Design review of a minibinder for a RimJ/RimL family N-acetyltransferase

The target was a RimJ/RimL family protein N-acetyltransferase from Bacteroidota, possibly a single domain of it. Its site comprised a strand near the N-terminus, a neighbouring helix and nearby loops. All structures and binding outcomes here were computed, not measured.

Target sequence: MDKADNKIVGSTRFYRIDTVTNTLELGYTWYGKKYRGTGINKNCKYLLLEFAFDVLNAERVGFRANHLNKRSINAMKRIGCVEEGVLRNRSINGKGKRMDVIVLSIIKQEWVESVKQTLFNLSTTNC

Starting binder, 64 residues: MTIKELLKILFDEGKQLIIIDKRNGKKYLKIPGDPKDKDTLNIKIYLPKEKVDFSKYIKYEFTN

Structure prediction before any mutation:
């Protein structure tokens, strides 16, 4: 018997939602192995950022990455995220190794001026 | 709308948000209305295998 809904292929979160400042973070993103590299991540990021900025009128969306995840950090910078700093010794990876956390963000003005179009283009031409 | 209004719809009215990608007609995101943590929305990502009745969801659809 199938589940009531279609099958889940991934998950993510809006978190640290602050209704006073109209800010939130996007992260804790996971996709099933067979869907990685299919462009789904960029497509979903576009949909969620458009919703956050254009529908919810967010002022800022924050992101965090393990400092060794160069691929993810570079991908975020490519769409126009701004690196804001490093939280030293902030996390522990699955092997128990202590890791720094890179903090990045997009603010509303950047979304409107450039990031929306850049991410839209990347989500449709998809690598 | 505002973030506060969205949270009211999801938490108080028990609705779920659906974001549908109309560009290829295949993907949607679902945000359930029952979080244990009021500053967090867990988002499930679906590829529909069959037609889904969205009449019980708040729909948000992208158009270019």
């Amino acid at each position: 018997m199938d589940k009531a809904d279609n099958k889940i292929v991934g998950s993510t979160r809006f978190y640290r939602i602050d209704t006073v400042t109209n800010t939130l973070e996007l992260g804790y993103t996971w996709y099933g192995k067979k869907y990685r590299g299919t462009g789904i991540n960029k497509n979903c990021k576009y949909l969620l950022l458009e919703f956050a900025f254009d529908v919810l009128n967010a002022e800022r969306v924050g992101f965090r990455a393990n400092h060794l995840n160069k691929r993810s950090i570079n991908a975020m910078k490519r769409i126009g995220c701004v690196e804001e700093g490093v939280l030293r010794n902030r996390s522990i990876n699955g092997k128990g190794k202590r890791m720094d956390v890179i903090v990045l963000s997009i603010i509303k003005q950047e979304w409107v001026e450039s990031v929306k179009q850049t991410l839209f283009n990347l989500s449709t031409t998809n690598c | 709308m505002t973030i506060k209004e969205l949270l009211k719809i999801l938490f108080d009215e028990g609705k779920q948000l659906i974001i549908i990608d109309k560009r290829n007609g295949k993907k949607y995101l679902k945000i359930p209305g029952d979080p244990k943590d009021k500053d967090t929305l867990n988002i499930k990502i679906y590829l529909p295998k069959e037609k889904v009745d969205f009449s019980k969801y708040i729909k948000y659809e992208f158009t270019n």

Binder residues 39 to 45 paired backbone to backbone with target residues 9 to 17, while other binder side chains lay against target L47, F51 and V55. Each candidate put substitutions into the current lead, initially this starting binder, and was compared with it.

The first candidate, N42S, replaced a strand residue that hydrogen-bonded to target R13. Given serine, the binder was predicted to bind no differently, and the lead stayed. S42 only grazed target T12 and R13, while binder T40 settled against R13, so the hydrogen bond seemed dispensable.

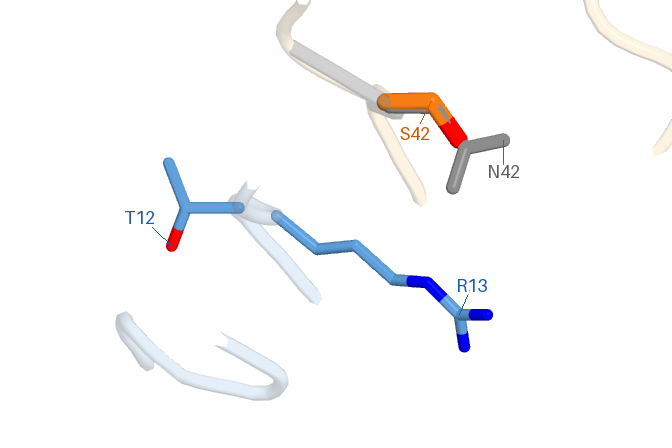
N42S beside target T12 and R13, with the old side chain gray, the new one orange and target residues blue. Here and below, any dashes link polar atoms that lie close in one sampled model; the text counts only contacts that most of the models share.

In D39Y/L41F/F62Y, binder D39 had paired with the backbone of target R16 and I17, L41 had touched target F14 and I17, and F62 target L47 and E50. Following these substitutions, modelled binding was impaired. The new rings added contacts, although binder M1 lost its hydrogen bond to target N57. No single cause could be assigned.

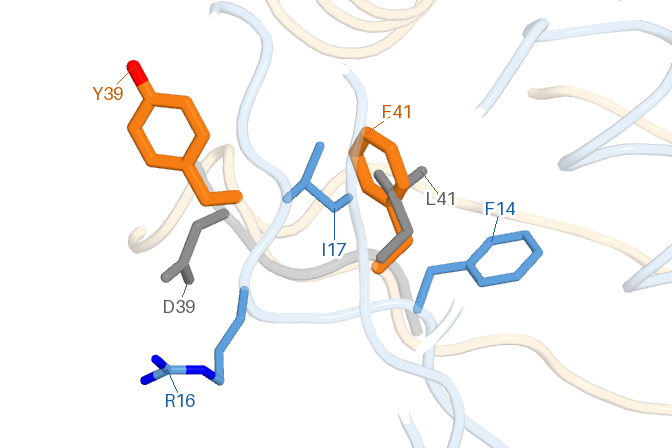
D39Y and L41F with target F14, R16 and I17.

Y46F removed the hydroxyl from a strand residue resting on target K7 and I8. Swapped into the current lead, it did not alter predicted binding and was not kept. F46 lay on target D5 and I8, suggesting that the hydroxyl contributed little.

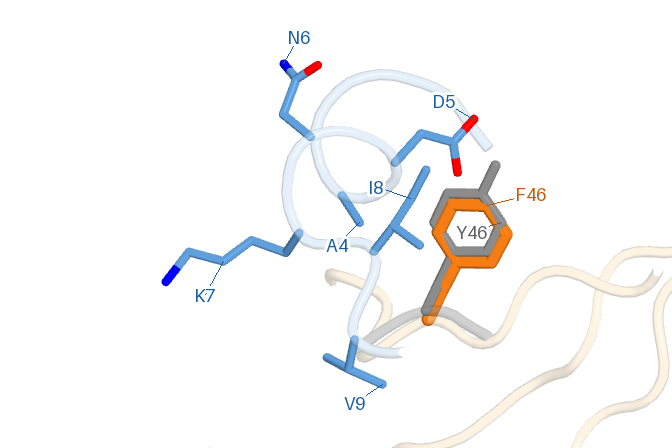
Y46F with target residues A4 through V9.

F62L changed the last-strand residue that leaned on target L47 and E50. In this variant, computed recognition of the target improved, making it the current lead. L62 moved onto target F51 and V55, and backbone hydrogen bonds appeared from binder L47 to target K7 and binder T63 to target E50. Leucine probably fitted this hydrophobic helix face better than a rigid ring.

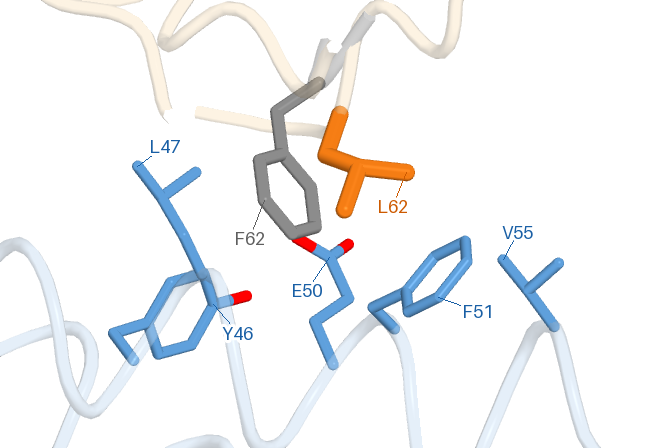
F62L with target L47, E50, F51 and V55.

D21S/D39E/Y60W altered binder D21, hydrogen-bonded to target N43, the backbone-paired D39, and Y60, which covered target F51 and V55. With these, the binder was expected to bind worse. E39 and W60 kept their partners, but S21 lost the N43 bond, and binder R23 and T63 lost theirs to target S123 and E50. Those polar losses may have been the cost.

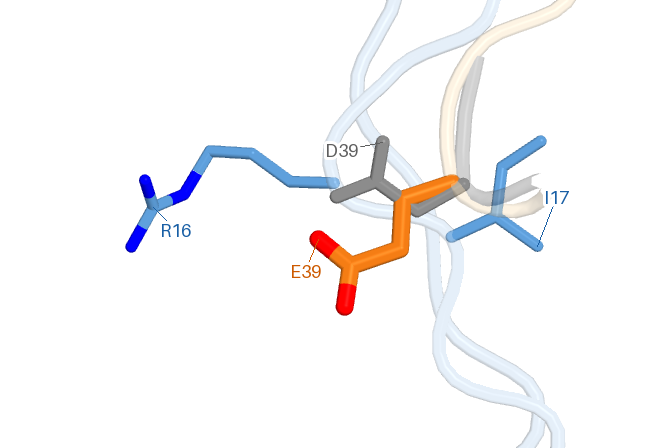
D39E with target R16 and I17.

L6K/D21E/L47M changed binder L6, a helix residue on target F51 and L56, D21 beside target N43, and L47 on target V9 and Y35. Predicted binding afterwards was far worse, and the binder could not be placed reliably. Putting lysine into a hydrophobic contact was a plausible cause, though it was not tested alone.

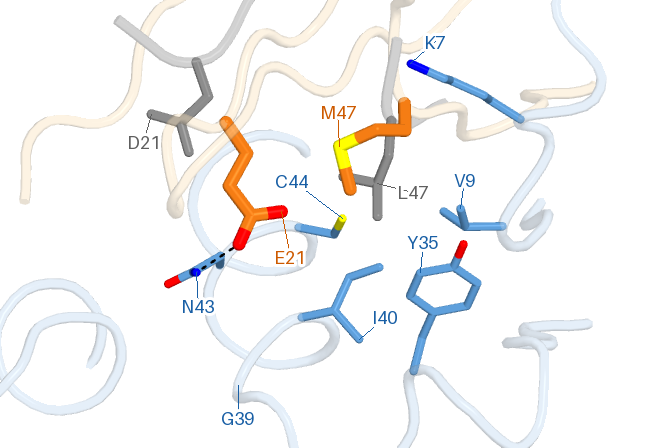
L47M and D21E with target V9, Y35, I40 and N43.

K4T/I43S/T63H replaced binder K4 on target T19, I43 against target T12, F14 and L48, and T63 by target Y46 and E50. Introduced together, they severely impaired modelled binding. S43 retained its backbone pairing but left F14 and L48, T4 hardly reached T19, and H63 had no lasting partner. The vacated hydrophobic space at position 43 was the likeliest of several causes.

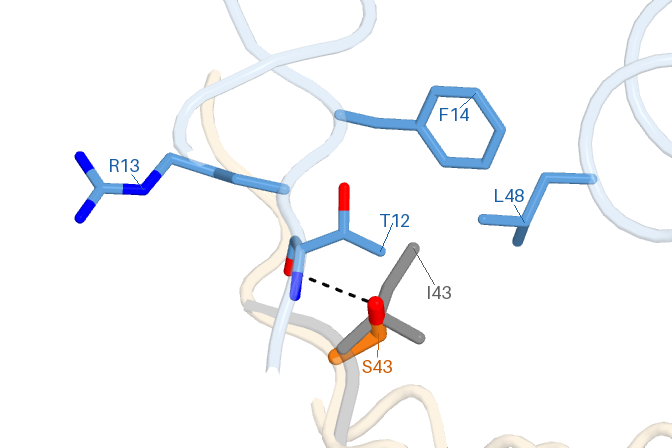
I43S with target T12, F14 and L48.

K27R/E50R/Y60E involved binder K27 on target I40, E50 in a loop without stable contacts, and Y60 on target F51 and V55. Recognition was predicted to be poorer than in the current lead. R27 stayed on I40 and R50 formed a salt bridge with target D5, but E60 set a charge against hydrophobic side chains, perhaps outweighing that gain.

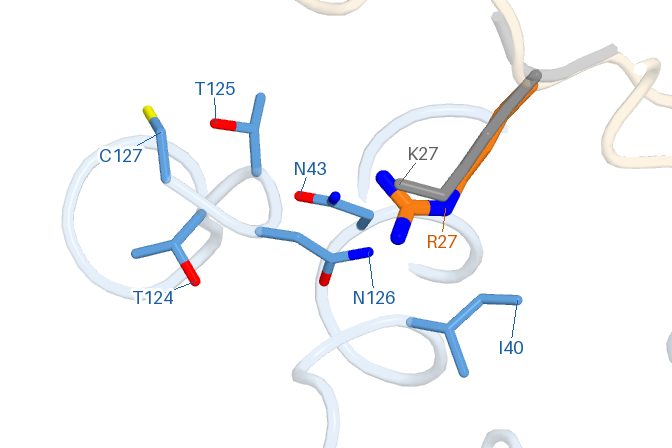
K27R with target I40, N43 and C127.

N42D put an acid in place of the asparagine bonded to target R13. This binder was expected to bind worse, even though D42 made a salt bridge with R13. Since serine had been neutral, pairing with this arginine apparently earned little, and the charge may have cost more to desolvate than it returned.

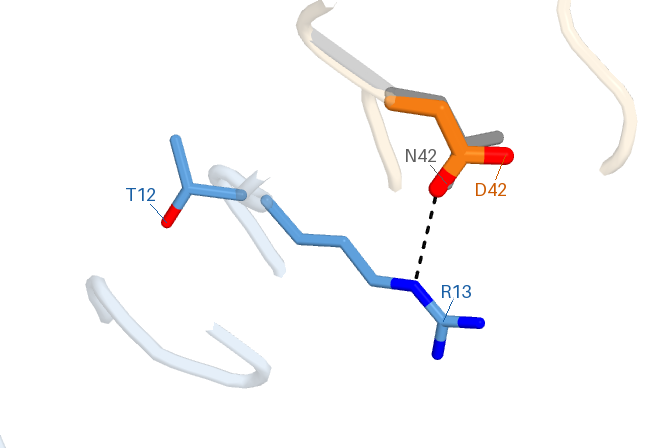
N42D with target T12 and R13.

K30E/D39N/P48E changed binder K30, salt-bridged to target D5, the backbone-paired D39, and P48, which had no regular contact. The complex showed improved binding in the model, and this became the current lead. The binder shifted, bringing its E48 onto target Y35, Y28 onto target L47 and I31 onto target F51. N39 kept its pairing, E30 had no steady partner, and binder D21 left target N43. Broader packing may have helped, but no substitution could be credited individually.

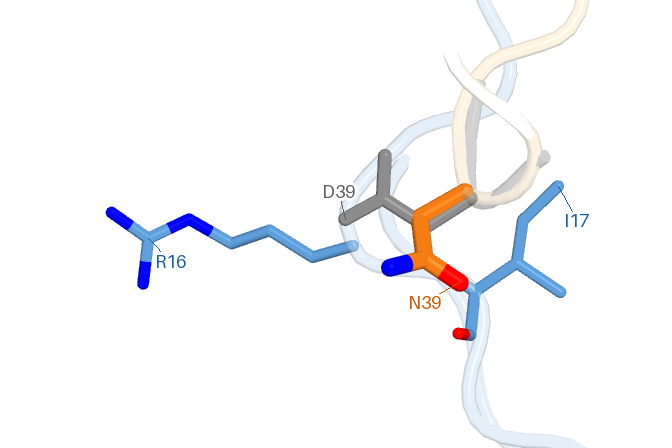
D39N with target R16 and I17.

Y46L replaced the ring lying along target N6, K7 and I8. Placed in the current lead, it impaired predicted binding. L46 lost K7 and the pose moved. As phenylalanine had been tolerated in an earlier lead, this position probably preferred a flat aromatic surface.

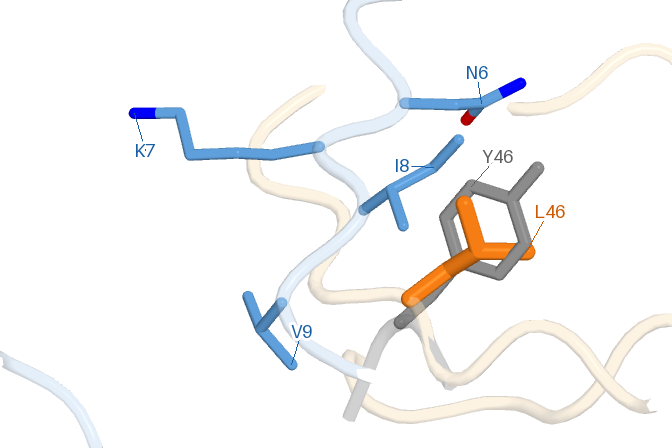
Y46L with target N6, K7, I8 and V9.

L17Y enlarged a first-strand residue touching target F51. Computed recognition was poorer in this variant. Y17 still met F51, but the binder moved, gaining contacts at its N-terminus while its Y28 left target L47 and its I45 left target T12. The ring may have been too bulky.

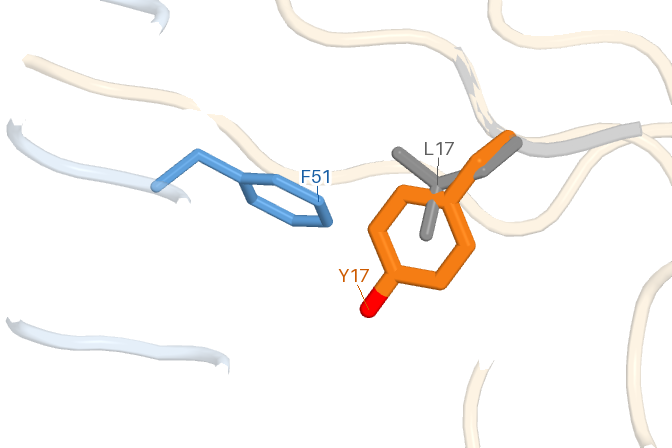
L17Y with target F51.

I31V/K44E/K51Y altered binder I31 on target F51, K44 on target I8, and K51, which brushed target C127. Given these, the binder was predicted to bind worse. In a shifted pose, V31 fell short of F51, E44 scarcely reached I8, and Y51 only skimmed target K3. Thinner packing could have been responsible.

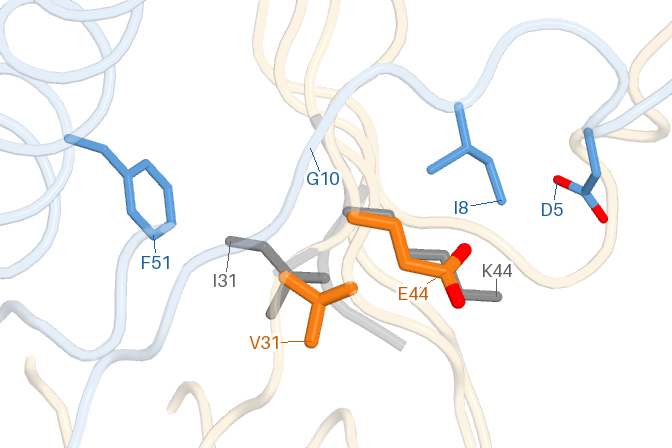
K44E and I31V with target D5, I8, G10 and F51.

K26E reversed the charge of a loop residue with no persistent target contact. Modelled binding was impaired. E26 found no partner either, but the binder moved and its I31 left target F51. Local contacts did not explain the effect.

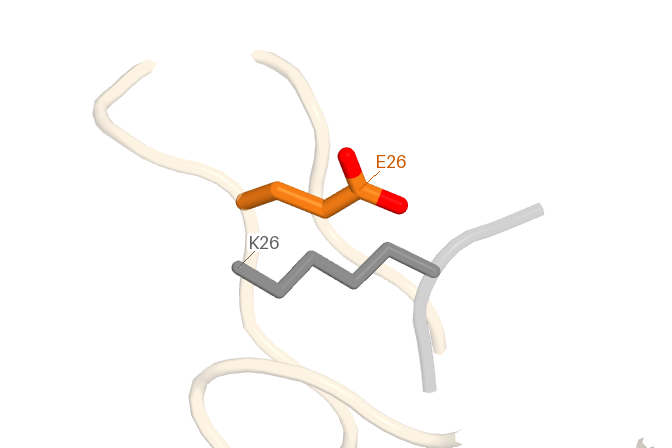
K26E, with the old binder overlaid on the new pose and no target residue near enough to draw.

S55D changed a loop serine that just reached target Y46 and F120. Added to the current lead, it weakened predicted binding. D55 made no steady contact, and binder L41 slipped off target F14 as the pose changed. The cause remained unclear.

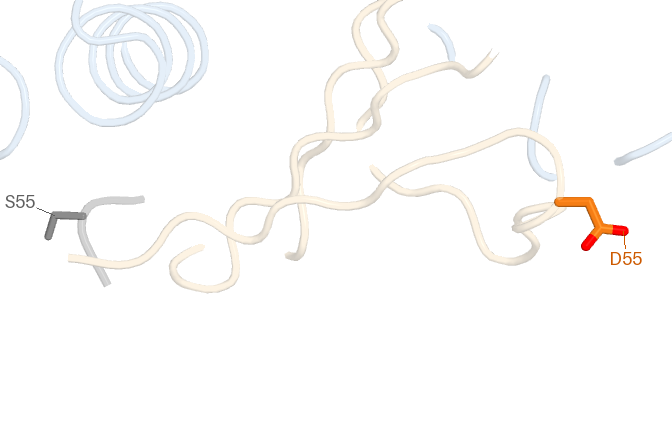
S55D, with the old binder overlaid on the new pose and no target residue near enough to draw.

T63G removed a side chain near the binder's C-terminus that by then had no stable contact. Predicted recognition improved, and the variant became the current lead. G63 made a backbone hydrogen bond to target E50, perhaps allowed by glycine's flexibility. The binder also shifted, with its M1 pairing with target V55 and its I3 engaging target N22 and T23. L17Y had produced those N-terminal contacts too, so they alone were unlikely to explain the gain.

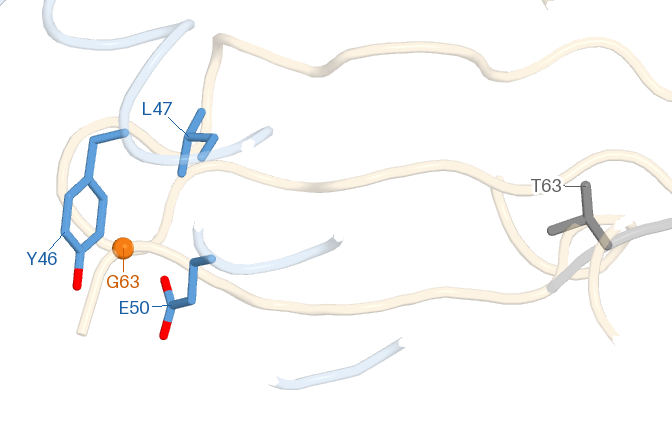
T63G with target Y46, L47 and E50, the old binder overlaid on the new pose.

E50K replaced a binder glutamate that now lay on target M1 and D5, close to the latter's negative charge, with a backbone hydrogen bond to target N6. With lysine, the binder was expected to bind worse. K50 held none of these contacts, and a salt bridge between binder E30 and target K3 disappeared. Relieving the repulsion apparently did not repay the losses.

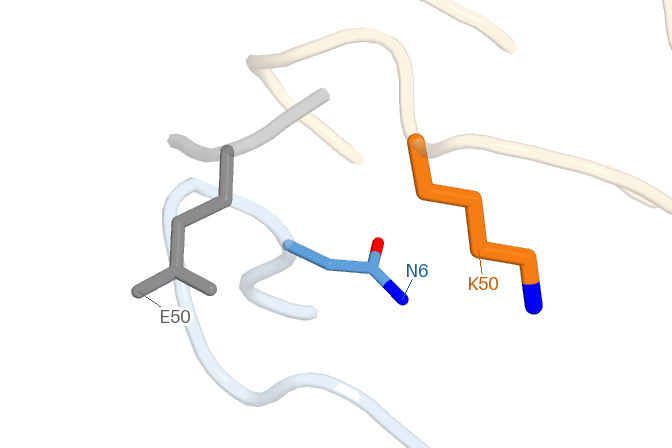
E50K with target N6, the old binder overlaid on the new pose.

I45L changed the strand residue that paired with target V9 and G10 and nestled among target V9, S11, Y31 and C44. Following this substitution, computed binding was far worse. L45 kept the backbone bonds but traded V9 packing for target T12 and L48, and the pose shifted. The pocket probably needed isoleucine's shape, whose beta branching also favors strands.

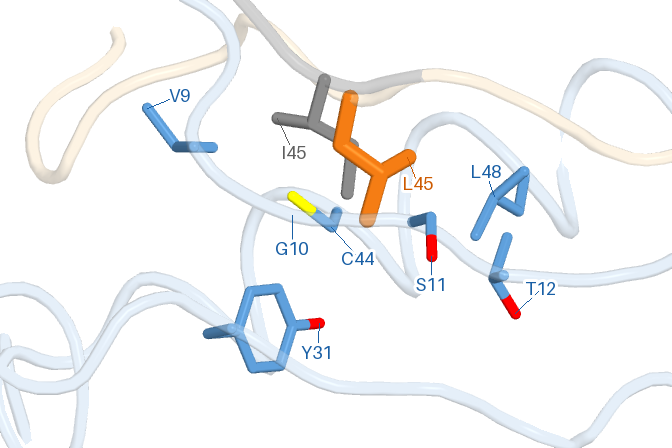
I45L with target V9, G10, T12, Y31, C44 and L48.

I3D replaced a helix residue packed against target N22, T23, L24 and L56. Swapped into the current lead, it impaired predicted binding. D3 touched only target L56 and N57, and binder M1 lost its bonds to target V55 and N57. A charge likely suited this partly hydrophobic recess poorly.

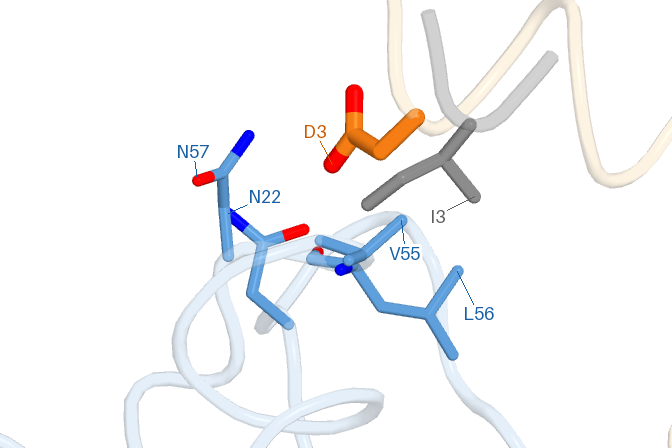
I3D with target N22, V55, L56 and N57, the old binder overlaid on the new pose.

The best design carried K30E/D39N/P48E/F62L/T63G. It was predicted to bind far better than the starting binder, with a confidently modelled interface.

Final sequence: MTIKELLKILFDEGKQLIIIDKRNGKKYLEIPGDPKDKNTLNIKIYLEKEKVDFSKYIKYELGN

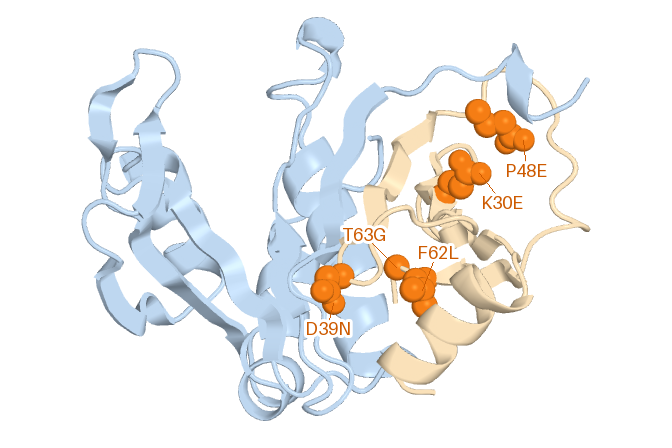
The final complex, with the target pale blue, the binder pale orange and side chains that differ from the start as orange spheres.

The predictions favored a binder strand paired with target residues 9 to 17, with isoleucine at binder position 45, an aromatic ring at 46 and, less certainly, a sizeable hydrophobe at 43. They also favored hydrophobic cover for target F51, V55 and L56, supplied by binder I3, L6, L17, I19, I31, Y60 and L62. Leucine did better than an aromatic ring at binder positions 17 and 62, glycine suited 63, and glutamate was preferred to lysine at 50.

The predictions argued against charges in those hydrophobic contacts, reshaping the side chain at binder position 45, and adding acids at 26, 42 or 55. New salt bridges to target R13 or D5 came with no modelled gain, and even loop positions with little or no target contact could move the whole binder.